# Substitutions in a nanobody directed at an HPt domain-containing protein

The starting design was a 112-residue nanobody (VHH) with no well-defined predicted position on its target, an HPt domain-containing protein from Gammaproteobacteria. All structures and effects described here were computed, and none was confirmed by experiment.

Target sequence, possibly one domain of the protein: MNMARLNMSQIDELKDLMEEAFADLVETYISDCEEKITRLRAAIEASDAPLSAEISHSLKGSSANICAEDLSDLFKAIEDQARLDNLSQMPQPFSDVQDEYQRVKGALQNLL

Starting binder sequence: EVQLVESGGGLVQAGGSLRLSCVASGITLDDYLLAWYRQPPGNERDWVATIFGDLTFYADSVKGRFTVSRDNAKNTLYLQMNSLEPEDTATYYCWDLGNRIWGQGTLVTVSS

Residues are numbered sequentially along each chain, not by an antibody scheme. Each design was made from, and compared with, the best one so far, termed the incumbent.

## Design 1: D31E

Binder D31, in CDR1, was lengthened to glutamate; its original contacts could not be assigned. The binder bearing D31E was predicted to engage the target about as tightly as the incumbent did. Its placement remained uncertain, suggesting that a longer acid alone could not anchor it, and the substitution was dropped.

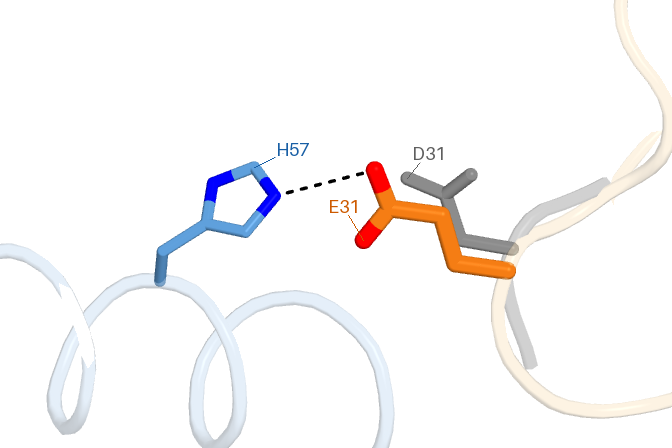
Binder D31E near target H57, with the old side chain in gray, the new one in orange and the target residue in blue. These views use one predicted model apiece and draw its polar contacts as dashes; the text goes by what most predictions agree on, which may be fewer bonds.

## Design 2: G53L

In CDR2, binder G53, which had no identifiable partner, became leucine. This design roughly matched the incumbent in predicted binding and was not kept. L53 did lie against target D32 and S62, but that packing was apparently insufficient by itself.

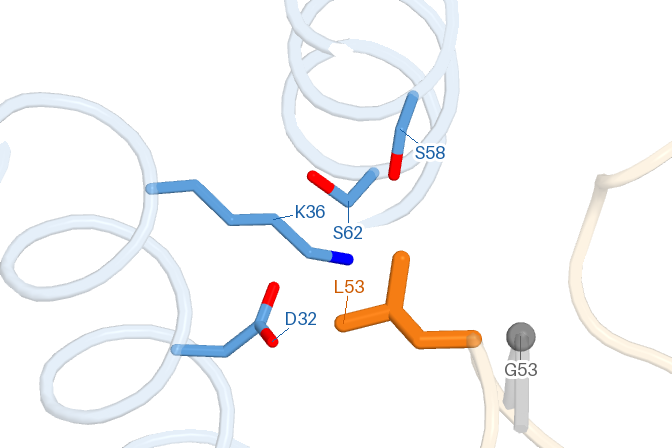
Binder G53L with target D32, K36, S58 and S62.

## Design 3: Y32S

Serine replaced binder Y32, a CDR1 aromatic residue with undefined contacts. The change did not appreciably alter predicted affinity, and the starting design stayed. S32 could not be placed reliably either, so there may have been no settled interaction to lose.

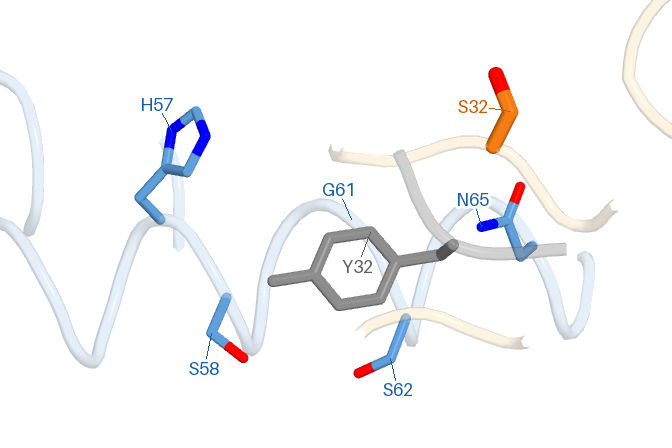
Binder Y32S with target H57, S58, G61, S62 and N65.

## Design 4: D30E and Y32S

Y32S was next combined with a longer acid at binder position 30, also in CDR1. Neither original residue had assignable contacts. The pair was predicted to do essentially nothing to binding and was discarded. The binder's position stayed unresolved, leaving no contacts to interpret.

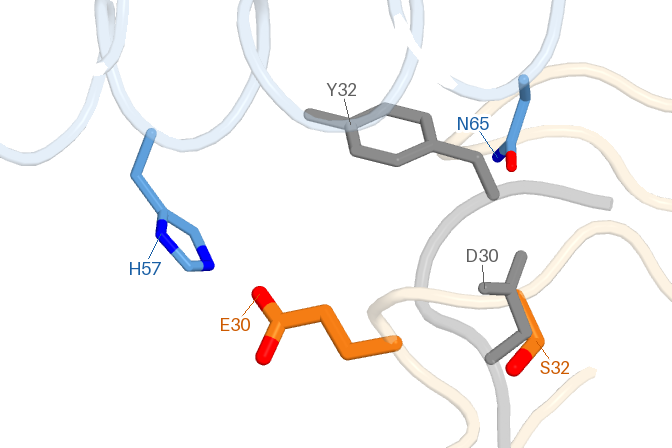
Binder D30E and Y32S with target H57 and N65, the old binder laid onto the new pose.

## Design 5: Y32W

Binder Y32, still without defined partners, was enlarged to tryptophan. In the prediction, this seemed to make little difference. W32 only grazed target N65, so its larger ring probably buried little surface, and the incumbent was unchanged.

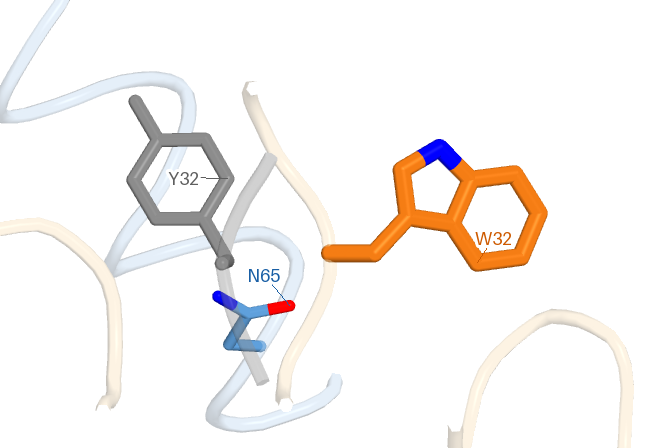
Binder Y32W with target N65, the old binder laid onto the new pose.

## Design 6: D31E and G53L

The substitutions at binder D31 and G53, neither of which had dependable contacts, were made together. The resulting binder was predicted to engage the target more tightly than the incumbent did, and replaced it.

Binder E31 formed a hydrogen bond with target H57, while L53 rested on target D32 and S62. Glutamate reaches farther than aspartate, and leucine supplies packing surface and restricts a backbone that glycine leaves flexible. Since neither substitution had helped alone, support from both CDR1 and CDR2 was probably needed to settle the binder in one orientation.

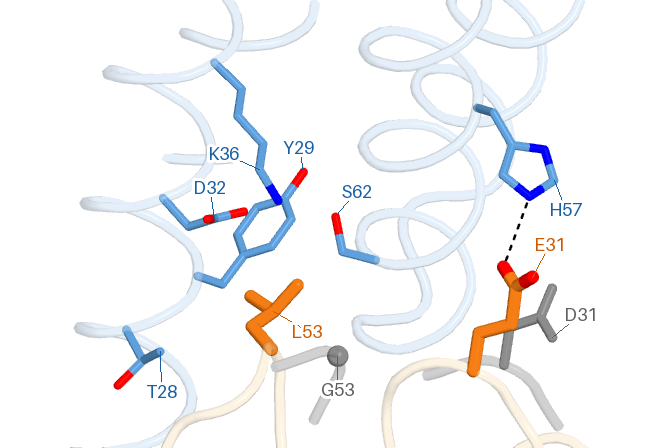
Binder D31E and G53L with target T28, Y29, D32, K36, H57 and S62.

## Design 7: Y32S

Y32S was repeated in the new incumbent, where binder Y32 lay against target S58 and G61. Here the change decreased predicted affinity, and tyrosine was retained. The variant no longer had a clear position on the target. A glycine in a helix leaves a shallow surface that a ring can cover, and serine was probably too short to do so. The contrast with design 3 suggested that a residue's value may emerge only once an interface has formed.

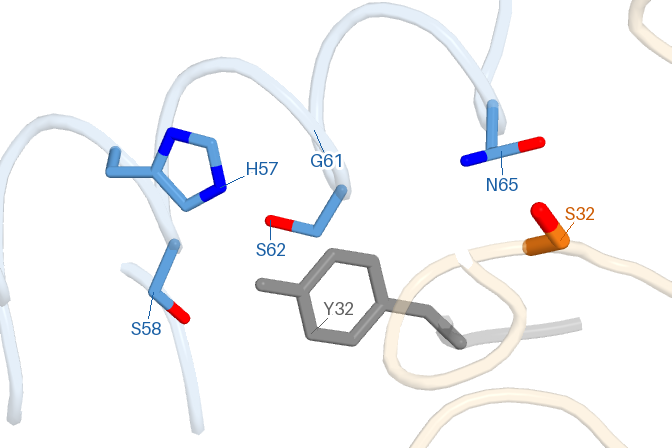
Binder Y32S alongside target H57, S58, G61, S62 and N65.

## Design 8: D30G and F52H

Binder D30, hydrogen-bonded to target N65, became glycine, and binder F52, a CDR2 residue seated on target L25, T28 and Y29, became histidine. The pair was predicted to reduce binding greatly and was rejected. No reliable arrangement of the complex remained. A more polar ring may have suited the largely nonpolar patch poorly, while glycine removed a hydrogen-bonding side chain and may have loosened CDR1. The two effects could not be separated.

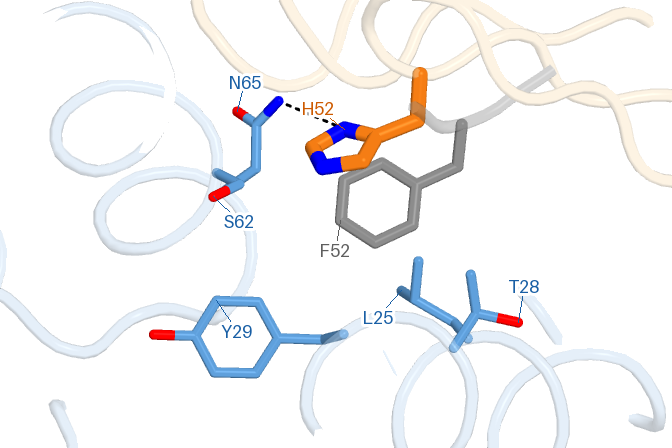
Binder F52H with target L25, T28, Y29, S62 and N65.

## Design 9: Y32L and F52T

Two binder rings were replaced: Y32, which covered target S58 and G61, by leucine, and F52, which met target L25, T28 and Y29, by threonine. The changes seemed to hurt predicted binding and were not adopted. The binder's placement became uncertain. Smaller, branched side chains probably could not reproduce the broad aromatic contacts, although neither substitution was tested alone.

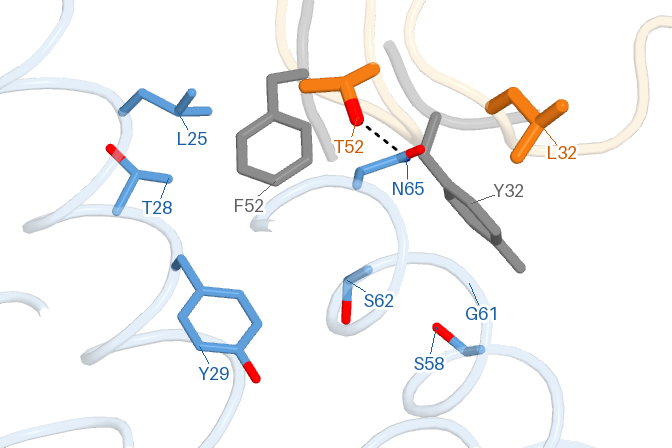
Binder Y32L and F52T with target L25, T28, Y29, S58, G61, S62 and N65.

## Design 10: T50K

Binder T50, in CDR2, touched target M18 and was changed to lysine. The binder bearing T50K was predicted to engage the target less tightly than the incumbent did and was set aside. Its contacts could not be resolved, but a long, charged side chain was plausibly hard to accommodate beside the hydrophobic methionine.

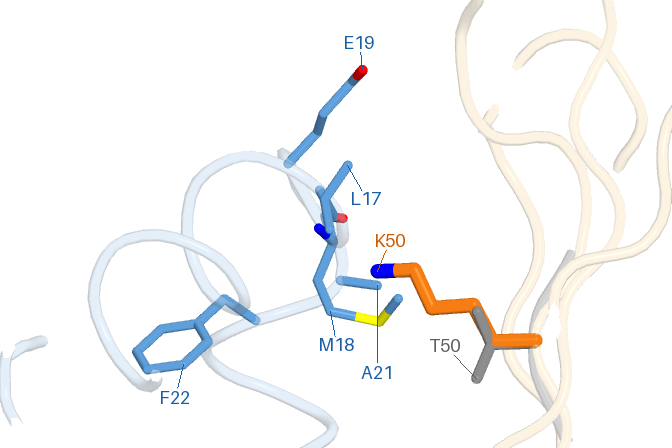
Binder T50K with target L17, M18, E19, A21 and F22, the variant laid onto the earlier design's pose.

## Design 11: T50P

The same binder threonine, against target M18, became proline. This design underperformed the incumbent in modelled binding, so T50 stayed. The complex was again poorly defined. Proline is compact and uncharged, but it lacks a backbone amide hydrogen and may have distorted the strand leading into the CDR2 loop.

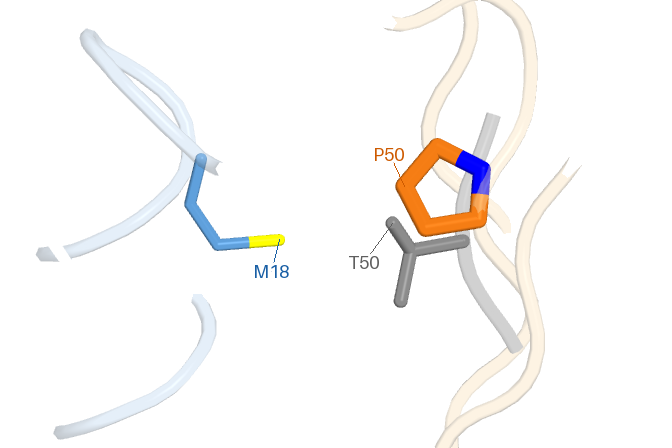
Binder T50P with target M18.

## Design 12: Y32S and F57Y

Binder Y32, over target S58 and G61, became serine, while binder F57, a CDR2 residue against target D24 and T28, became tyrosine. Together they decreased predicted affinity, and neither was kept. The binder could not be positioned with confidence. Y32S had been harmful alone and could account for the loss, leaving the effect of the added hydroxyl at position 57 unknown.

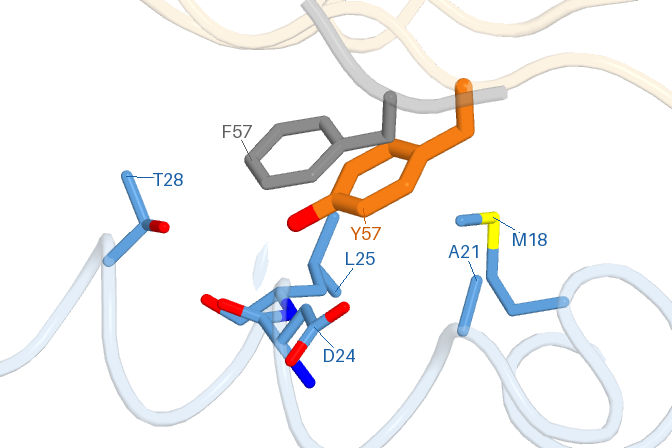
Binder F57Y with target M18, A21, D24, L25 and T28.

## Design 13: L97Q

In CDR3, binder L97 leaned on target L14 and was replaced with glutamine. L97Q was predicted to enhance binding and was carried forward. Q97 packed against target N65 and hydrogen-bonded to its backbone. An amide can both donate and accept hydrogen bonds, and this directional interaction apparently outweighed the hydrophobic contact given up.

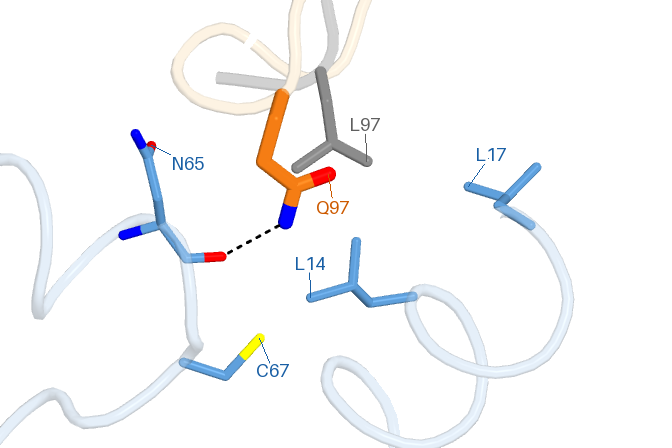
Binder L97Q with target L14, L17, N65 and C67.

## Design 14: G98L

The neighboring binder residue, G98, which only brushed target N65, became leucine. The change seemed to help predicted binding, and this design became the incumbent. L98 made similarly marginal contact with target N65, so the contacts did not explain the gain. Reduced flexibility of CDR3 was one possibility.

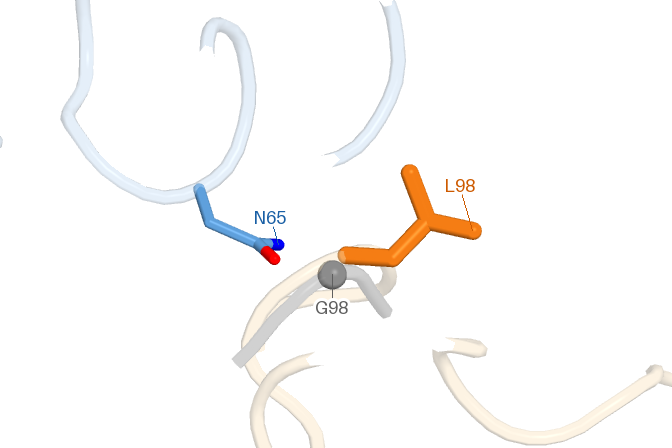
Binder G98L with target N65.

## Design 15: L55R

Binder L55, in CDR2, scarcely reached target T28 and was changed to arginine. The binder bearing L55R was predicted to engage the target more tightly than the incumbent did, and succeeded it.

R55 packed against target T28, plausibly because its long side chain could lie along the surface while leaving the charge exposed to water. Elsewhere, binder E31 gained packing with target S58, the binder L33 backbone a hydrogen bond to target N65, and binder W47 contact with target M18. Binder Y32 and W47 lost their respective contacts with target G61 and E20, and binder Y37 lost a hydrogen bond to the target L17 backbone. The gain may therefore have reflected a broader adjustment of the interface.

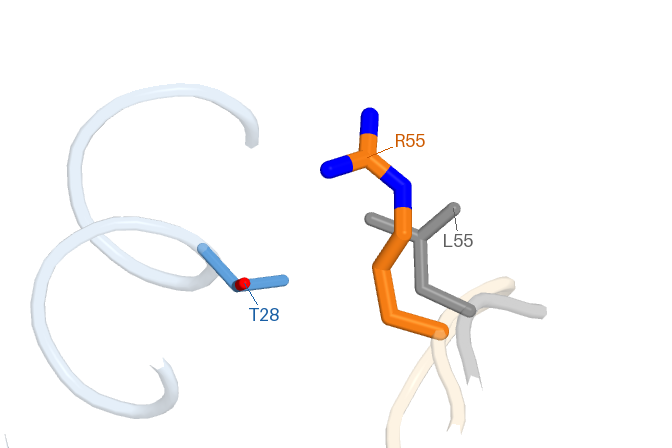
Binder L55R with target T28.

## Design 16: T28K and L29V

Binder T28 and L29, CDR1 residues without persistent target contacts, became lysine and valine. The design approximately matched the incumbent in predicted binding and was not retained. Neither new side chain engaged the target consistently, which probably explained the result, although binder E31 lost its packing with target S58.

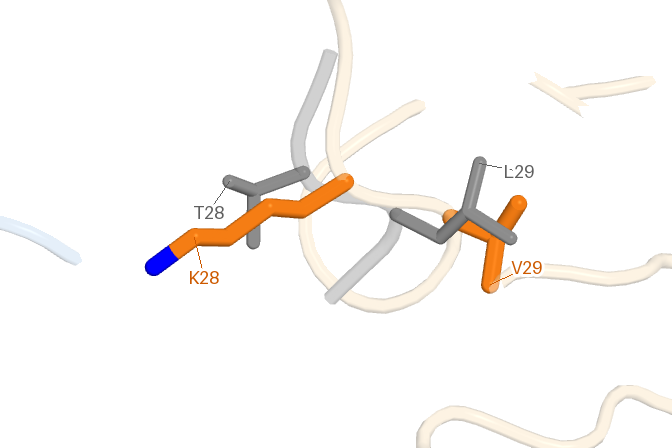
Binder T28K and L29V, with no target residue close enough to be drawn.

## Design 17: T28K and D30E

T28K was then paired with D30E; by this stage binder D30, like binder T28, lacked a stable partner. The changes left predicted affinity about the same and were dropped. K28 and E30 made no lasting contacts, and new packing between binder L53 and target Y29 brought no evident benefit.

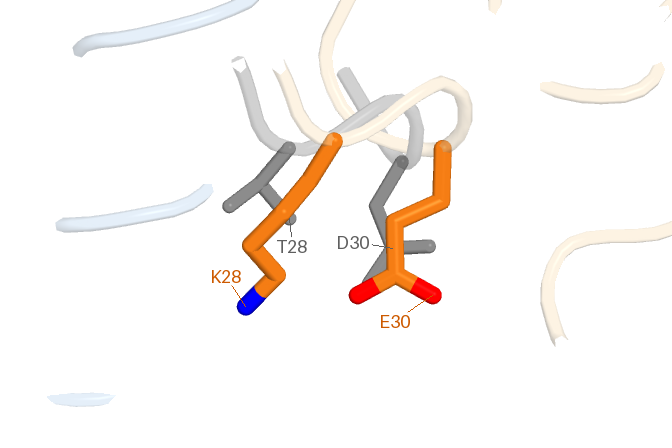
Binder T28K and D30E, with no target residue near enough to show.

## Design 18: T28K

Binder T28, which had no steady hold on the target, was changed to lysine alone. This was predicted to have essentially no effect on binding, and the incumbent stood. K28 found no regular partner. Binder D30 and E31 regained hydrogen bonds to target N65 and H57, respectively, and binder Y32 met target S58, while the contacts gained by binder E31, L33 and W47 in design 15 disappeared. These alternative arrangements were apparently of similar worth.

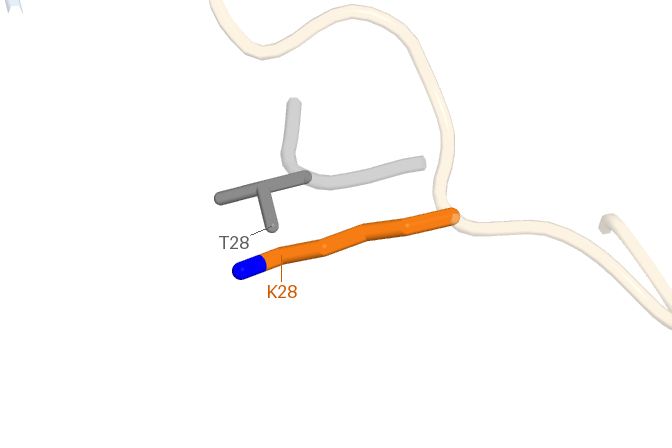
Binder T28K, the old binder laid onto the new pose, with no target residue close enough to be drawn.

## The design carrying D31E, G53L, L55R, L97Q and G98L

Design 15 was the best overall, with a confidently modelled interface and far better predicted binding than the starting design.

Final binder sequence: EVQLVESGGGLVQAGGSLRLSCVASGITLDEYLLAWYRQPPGNERDWVATIFLDRTFYADSVKGRFTVSRDNAKNTLYLQMNSLEPEDTATYYCWDQLNRIWGQGTLVTVSS

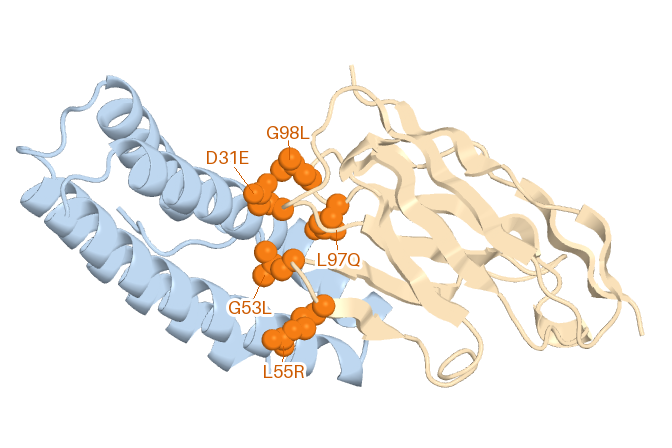
The whole final complex, with the target in pale blue, the binder in pale orange and side chains that differ from the start as orange spheres.

On this mostly helical site, the predictions favored a hydrophobic and aromatic core. Binder L33, F52 and F57 converged on target L25, and also reached target L14, Y29 and M18, respectively. The binder framework extended this surface, with Y37 on target L17 and W47 on target M18 and A21. Target N65 was a second focus, forming hydrogen bonds with the backbone of binder E31 and L33 and packing against binder Y32, L33 and F52. Binder R100 formed a salt bridge with target E13, whereas binder D60 lay near target E20, an untested possible repulsion.

Around that core, the predictions favored glutamate at binder position 31 together with leucine at 53, a long arginine at 55, a polar amide at 97, and leucine over glycine at 98. In the final complex, binder L98 rested on target A64, although Q97 was no longer among the evident contacts.

They also favored keeping aromatic rings at binder positions 32 and 52 and a compact threonine at 50, with the evidence for F52 coming only from paired substitutions. Changes to avoid were serine at 32 once the interface had formed, lysine or proline at 50, Y32L with F52T, and especially D30G with F52H. The substitutions tried at binder positions 28 and 29, which made no steady contact with the target, offered no predicted advantage.